# An antibody on the helices of bacteriohemerythrin

A tyrosine stands on a helix of bacteriohemerythrin, a bacterial iron protein, between a hydrophobic patch and a run of charged side chains. The antibody Fv studied here spans this surface. All structures and binding outcomes are computational estimates, and none has been measured.

Target: MQRGSLKIEWDESLMTGNRIIDLQHKYLIDIINELAEAIEAGTAGSVISKIINLLKYYTLWHFEREEQCMERYKCPMAEQNKSAHGKFIETFESFQEEYRQSGGTEDIAMRMYTELTDWLVKHIKKIDMGIEPCIHSYESSKNGND

Starting Fv: VH: EVQLQESGAELMKPGASVKISCKATGYTKSDNEIEWIKQRPGHSLEWIGEIDPDYGVTYYNEKVKGKVTFTADASSNTAYMQLSSLTSEDSAVYYCARSVSSQVYWGQGTTLTVSS VL: DIELTQSPATLSVTPGDSVSLSCRASQSVFFFFHWYQQKSHESPRLLIKYQLFVQSGIPSRFSGSGSGTDFTLSINSVETEDFGVYFCQQFDDLFPTFGGGTKLDIK

Numbering is sequential along each chain. Antibody residues are marked VH or VL, and unmarked residues belong to the target. Each variant is made from the current lead, initially the starting Fv, and compared with it.

## Around Tyr27

The first variant combines VH Ser30 to Thr, VH Asp52 to Tyr, VL Leu94 to Glu and VL Pro96 to Phe. VH Asp52 grazes Met15, VL Leu94 packs against Ile20 and makes a backbone hydrogen bond to Arg19, and the other two have no steady contact. The result is a better predicted binder and becomes the current lead. VH Tyr52 lies against Trp10, Met15 and Lys26, hydrogen bonding to the lysine. VL Glu94 keeps the leucine's contacts, and VL Phe96 brushes Tyr27. The tyrosine's reach may explain the gain, though no edit is isolated.

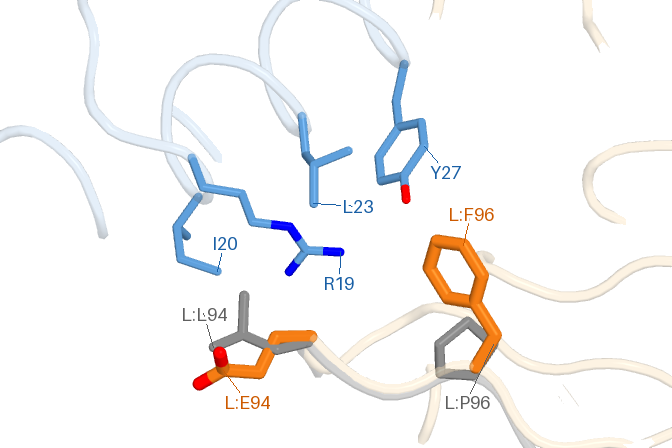
VL Leu94 to Glu and VL Pro96 to Phe, with old side chains gray, new ones orange, and the target's Arg19, Ile20, Leu23 and Tyr27 blue. Here and below, any dashes link polar atoms that lie close in one sampled model; only those that persist from model to model count as bonds in the text.

VL Phe91 to Leu replaces a CDR-L3 ring that rests on Tyr27. This edit alone is predicted to stabilize the complex and is carried forward. The leucine keeps the packing and adds a backbone hydrogen bond to Tyr27, while VH contacts rearrange around Glu12. A smaller hydrophobic side chain may let the loop settle more comfortably.

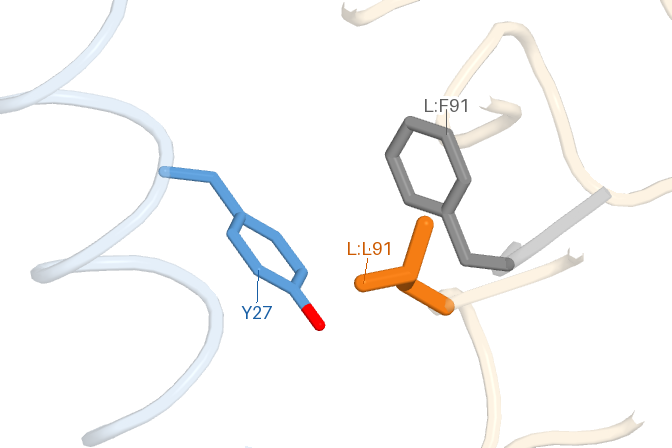
VL Phe91 to Leu beside Tyr27.

Next, VH Tyr55 to Ser is paired with VL Phe32 to Leu. The tyrosine packs on Glu12 and bonds to it through the backbone, while the phenylalanine touches Tyr27, Tyr58 and Trp61. The pair is predicted to boost binding, and both edits stay. VH Ser55 adds a side-chain hydrogen bond to Glu12. VL Leu32 gives up Trp61, but neighboring VL Phe31 gains Ile31 and Tyr58. Either the hydroxyl's fit to the carboxylate or reduced crowding among the rings could be responsible.

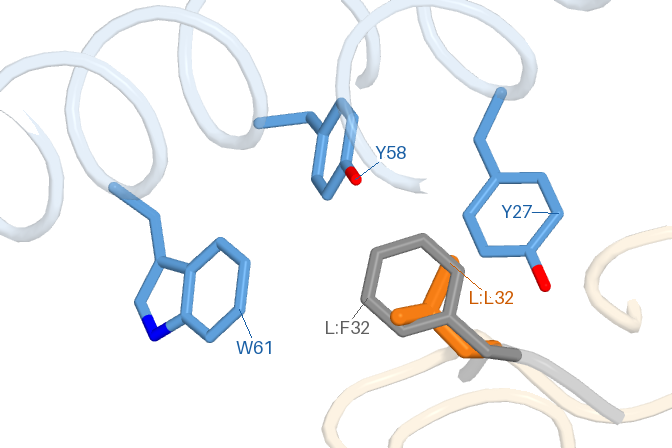
VL Phe32 to Leu with Tyr27, Tyr58 and Trp61.

## The Trp10 loop and the acidic helix face

VH Lys29 to Gly removes a side chain that hydrogen bonds to the backbone of Trp10. Predicted binding is essentially unchanged, and the current lead stands. Glycine makes no steady contact, so the bond appears dispensable, perhaps because water can replace it.

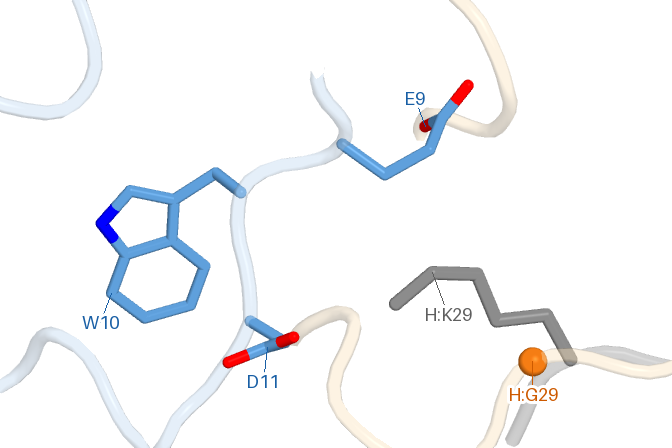
VH Lys29 to Gly near Glu9, Trp10 and Asp11.

Another variant brings together VH Ser102 to Asn, VL Phe31 to Tyr, VL Tyr50 to Lys and VL Leu91 to Ile. VH Ser102 and VL Tyr50 hydrogen bond to Asp30, the tyrosine also covering Tyr27 and Ile31. VL Phe31 packs on Ile31, Leu54 and Tyr58, and VL Leu91 holds Tyr27. It is a far poorer predicted binder and is dropped. VL Lys50 forms a salt bridge with Asp30 and VH Asn102 reaches Glu37, but VL Tyr31 loses its contacts and VL Ile91 lacks the backbone bond. The added polar groups may sit badly on this largely hydrophobic surface.

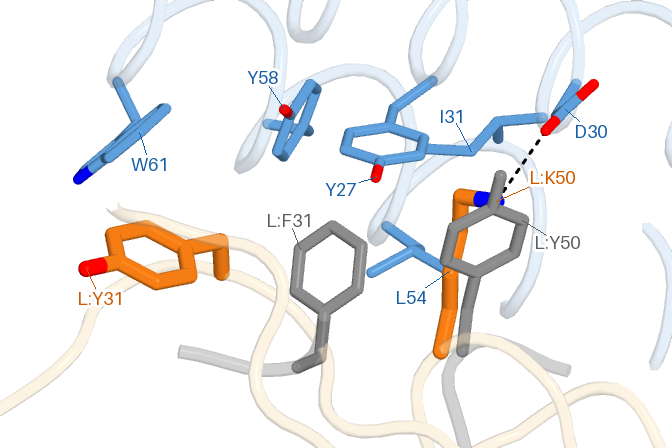
VL Tyr50 to Lys and VL Phe31 to Tyr among Tyr27, Asp30, Ile31, Leu54, Tyr58 and Trp61.

VH Lys29 to Gly returns alongside VH Asn32 to Arg, VH Ser102 to Thr and VL Phe53 to Leu. Of the old residues, the lysine bonds to Trp10, the asparagine skims it, the serine bonds to Asp30, and the phenylalanine covers Ile31, Glu34, Ile51 and Leu54. Together the edits are predicted to stabilize the complex, giving a new current lead. VH Arg32 packs on Trp10, despite lying near the like-charged Lys26. VH Thr102 packs against Asn33 and Glu34 and hydrogen bonds to Glu37, while VL Leu53 retains Glu34 and Leu54. Since the glycine was neutral alone, the benefit probably involves the other three edits.

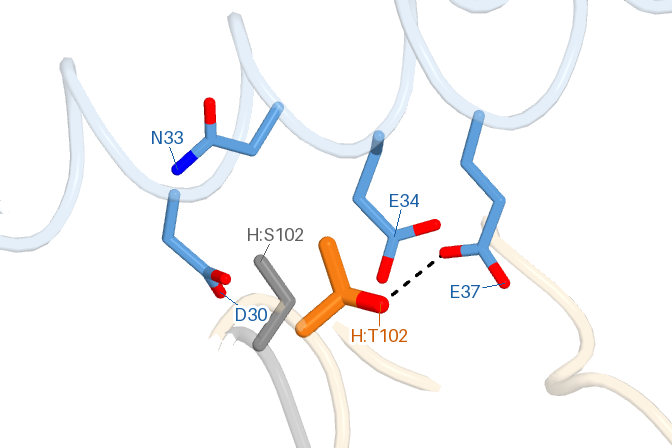
VH Ser102 to Thr with Asp30, Asn33, Glu34 and Glu37.

VL Leu53 to Trp enlarges that contact with Glu34 and Leu54, and VL Asp92 to Asn neutralizes a residue at the fringe of Trp61. This combination is predicted to diminish binding and is not kept. The indole reaches Ile51 and hydrogen bonds to Glu34, and VL Asn92 remains peripheral. However, VL Lys49 loses its salt bridge to Asp30 and VL Leu32 loses Trp61, suggesting that the larger ring disturbs the surrounding fit.

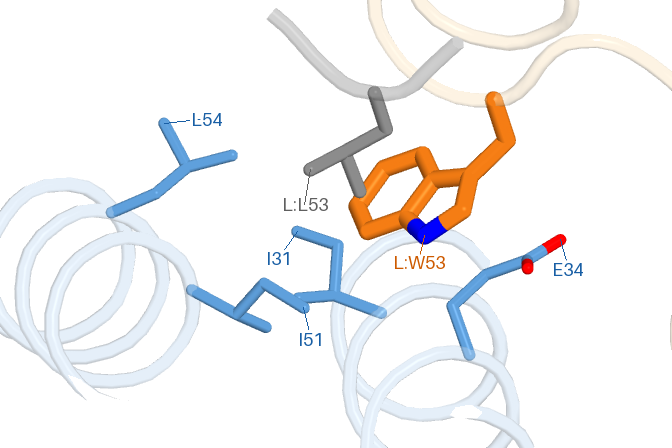
VL Leu53 to Trp with Ile31, Glu34, Ile51 and Leu54.

## Glu12 and Lys26

VH Arg32 to Tyr, VH Tyr52 to Asn, VH Asp54 to Lys and VL Asp92 to Val come as a set. VH Arg32 rests on Trp10. VH Tyr52 packs on Trp10, Glu12 and Met15 and bonds to Lys26. VH Asp54 makes a backbone bond to Glu12 despite their like charges, and VL Asp92 hardly meets Trp61. The set leaves predicted binding about level and is not adopted. VH Asn52 and VH Lys54 scarcely touch the target, but VH Tyr32 packs on Trp10 and bonds to its backbone, and VL Val92 packs on Trp61. These gains, with relief of charge repulsion, may offset the losses.

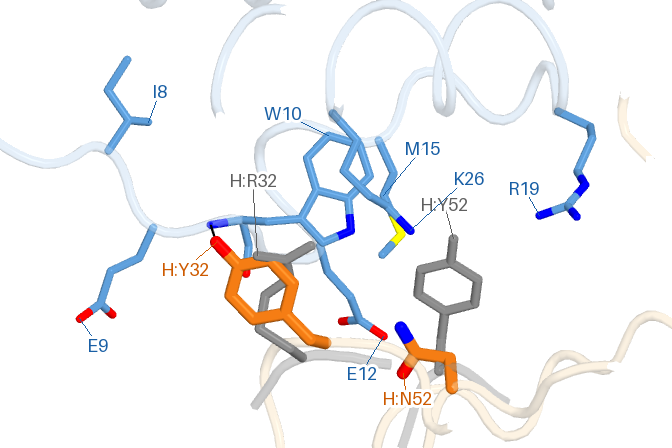
VH Arg32 to Tyr and VH Tyr52 to Asn near Trp10, Glu12, Met15 and Lys26.

VH Tyr52 to Asn recurs with VH Pro53 to Ile, VH Asp54 to Glu and VH Ser101 to Leu. Besides the tyrosine and aspartate contacts just described, the proline brushes Glu12 and the serine brushes Lys7 and Asp30. The variant is predicted to destabilize the complex greatly and is set aside. All three edited CDR-H2 residues lose contact and VH Arg32 leaves Trp10, although VH Leu101 packs on Trp10, Lys26, Ile29 and Asp30. Replacing the proline may reshape a loop already deprived of its tyrosine.

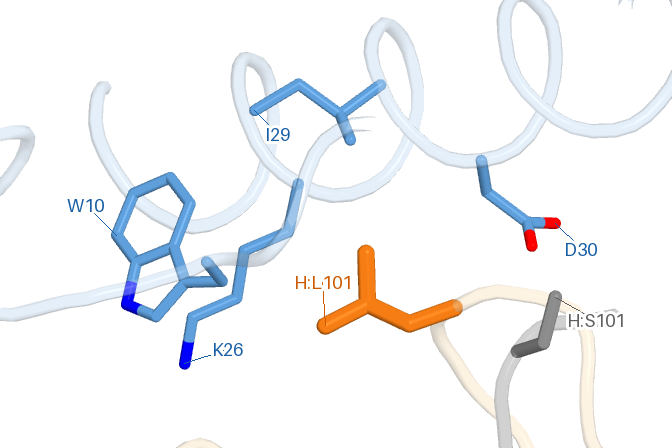
VH Ser101 to Leu with Trp10, Lys26, Ile29 and Asp30, the old binder laid onto the new pose.

VH Ser101 to Leu is then paired with VL Asp93 to Ser. The old serine only skims Lys7 and Asp30, and the aspartate Ile20 and Leu23. Predicted binding hardly moves, so the current lead remains. The leucine now packs on Lys7 and Glu9, and VL Ser93 stays marginal. Leucine is apparently tolerated, which points toward CDR-H2 as the source of the preceding loss.

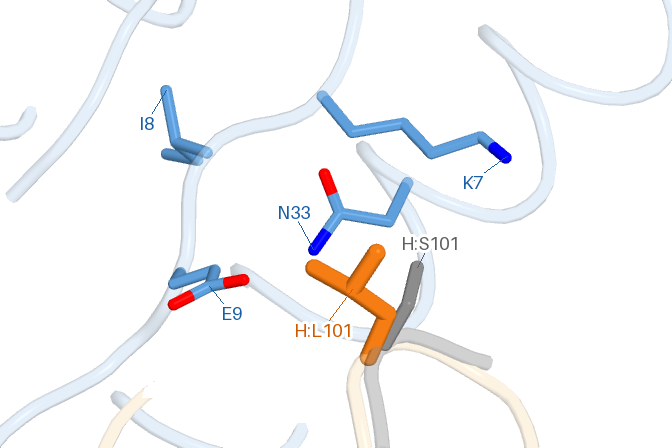
VH Ser101 to Leu with Lys7, Ile8, Glu9 and Asn33.

## The hydrophobic patch and its charged borders

The next edits are VH Arg32 to Leu, VH Thr102 to Phe, VL Tyr50 to Leu and VL Leu53 to Gln. The original residues respectively touch Trp10; Asn33, Glu34 and Glu37; Tyr27, Asp30, Ile31 and Leu54; and Glu34 and Leu54. A much poorer predicted binder results, and it is discarded. It cannot be placed reliably on the target, so its contacts offer no explanation. Chemically, it loses the hydroxyls that bond to Asp30 and Glu37.

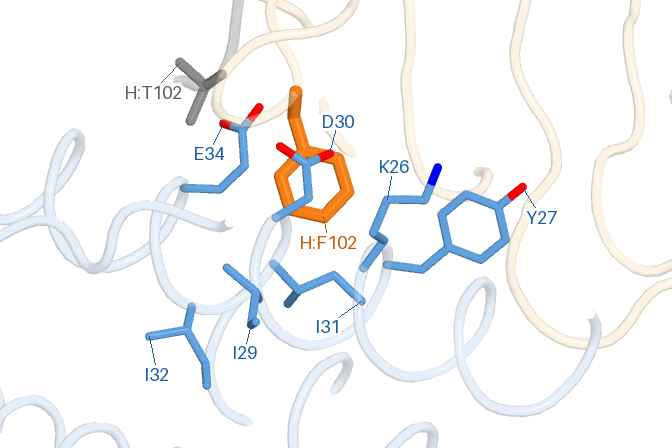
VH Thr102 to Phe near Asp30, Ile31 and Glu34, the variant laid onto the earlier design's pose.

VH Glu33 to Gly accompanies VL Leu52 to Phe, VL Leu53 to Ala and VL Leu91 to Lys. The glutamate forms a salt bridge with Lys26, while the leucines, in order, graze Lys50, pack on Glu34 and Leu54, and pack on Tyr27. These edits are predicted to diminish binding sharply, and none is retained. VL Phe52 gains packing on Lys50, but the glycine and alanine make no steady contact, and VL Lys91 scarcely reaches Tyr27. Losing a charge pair and two packing contacts probably outweighs that gain.

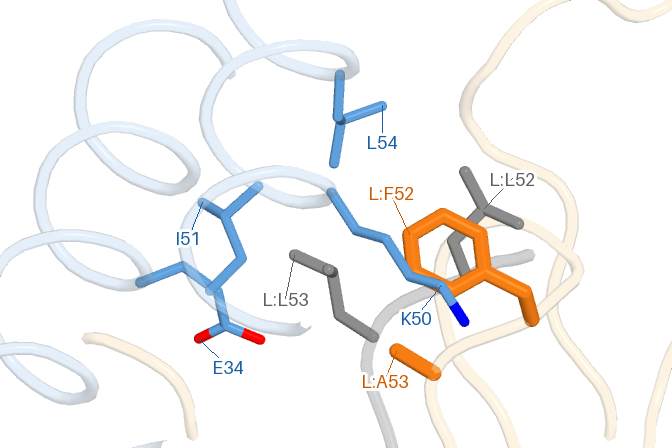
VL Leu52 to Phe and VL Leu53 to Ala with Glu34, Lys50, Ile51 and Leu54.

A further variant carries VH Arg32 to Phe, VH Tyr59 to Asp, VL Phe30 to Gln and VL Leu32 to Met. VH Arg32 lies on Trp10 and VH Tyr59 on Arg19. Both VL residues touch Tyr58 and Trp61, with VL Phe30 also covering Tyr57 and VL Leu32 covering Tyr27. The edits are predicted to destabilize the complex severely and are rejected. VH Phe32 keeps Trp10 and VH Asp59 forms a salt bridge with Arg19, but VL Gln30 keeps only Trp61, which VL Met32 loses. Although VL Phe31 takes up some packing, a polar amide probably suits this aromatic cluster poorly. CDR-H2 also loses bonds to Glu12 and Lys26.

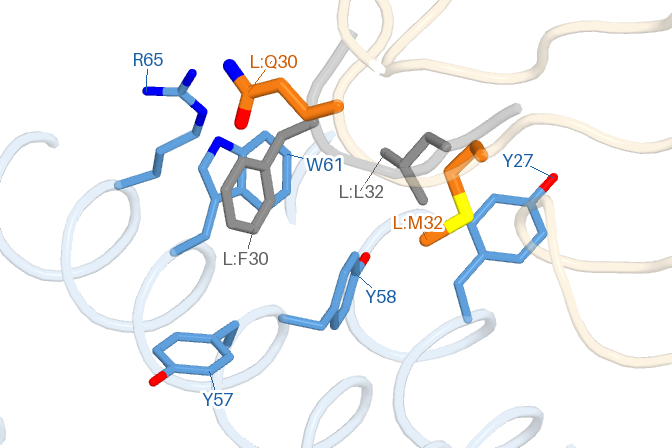
VL Leu32 to Met and VL Phe30 to Gln with Tyr27, Tyr57, Tyr58, Trp61 and Arg65.

VH Tyr59 to Ser removes the ring on Arg19, and VL Lys49 to Val removes a framework residue's salt bridges to Asp30 and Glu34. This variant is a far poorer predicted binder and is not kept. No dependable binding arrangement emerges, so either loss, or both, could be the cause.

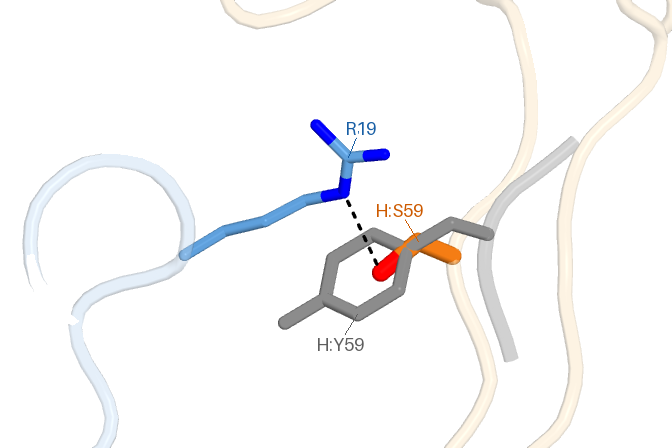
VH Tyr59 to Ser beside Arg19.

## The whole interface

The best design is the current lead that introduced VH Arg32 and VH Thr102. It is a far better predicted binder than the starting Fv, with a confidently modelled interface.

Final Fv: VH: EVQLQESGAELMKPGASVKISCKATGYTGTDREIEWIKQRPGHSLEWIGEIYPDSGVTYYNEKVKGKVTFTADASSNTAYMQLSSLTSEDSAVYYCARSVSTQVYWGQGTTLTVSS VL: DIELTQSPATLSVTPGDSVSLSCRASQSVFFLFHWYQQKSHESPRLLIKYQLLVQSGIPSRFSGSGSGTDFTLSINSVETEDFGVYFCQQLDDEFFTFGGGTKLDIK

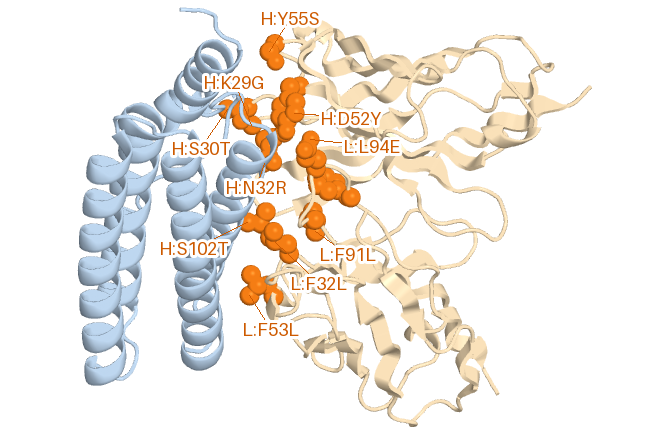
The final complex, with the target pale blue, the binder pale orange, and side chains that differ from the start as orange spheres.

The predictions favor hydrophobic cover for the surface from Tyr27 to Trp61: phenylalanine at VL 30 and 31, and leucine at VL 32, 53 and 91. Only the benefit of VL Leu91 is isolated. VL Tyr50 joins this patch to the acidic face, where VL Lys49 pairs with Asp30 and Glu34 and VH Thr102 bonds to Glu37.

On the other side, they favor acids at VH 33 and 50 opposite Lys26 and Arg19, tyrosine at VH 59 against Arg19, and a small hydroxyl at VH 55 for Glu12. Trp10 suits broad side chains such as VH Tyr52 and VH Arg32, though alternatives can compensate. Mostly on the evidence of combined edits, the predictions argue against polar replacements in the hydrophobic patch, tryptophan or alanine at VL 53, wholesale changes to CDR-H2, and removal of the established salt bridges.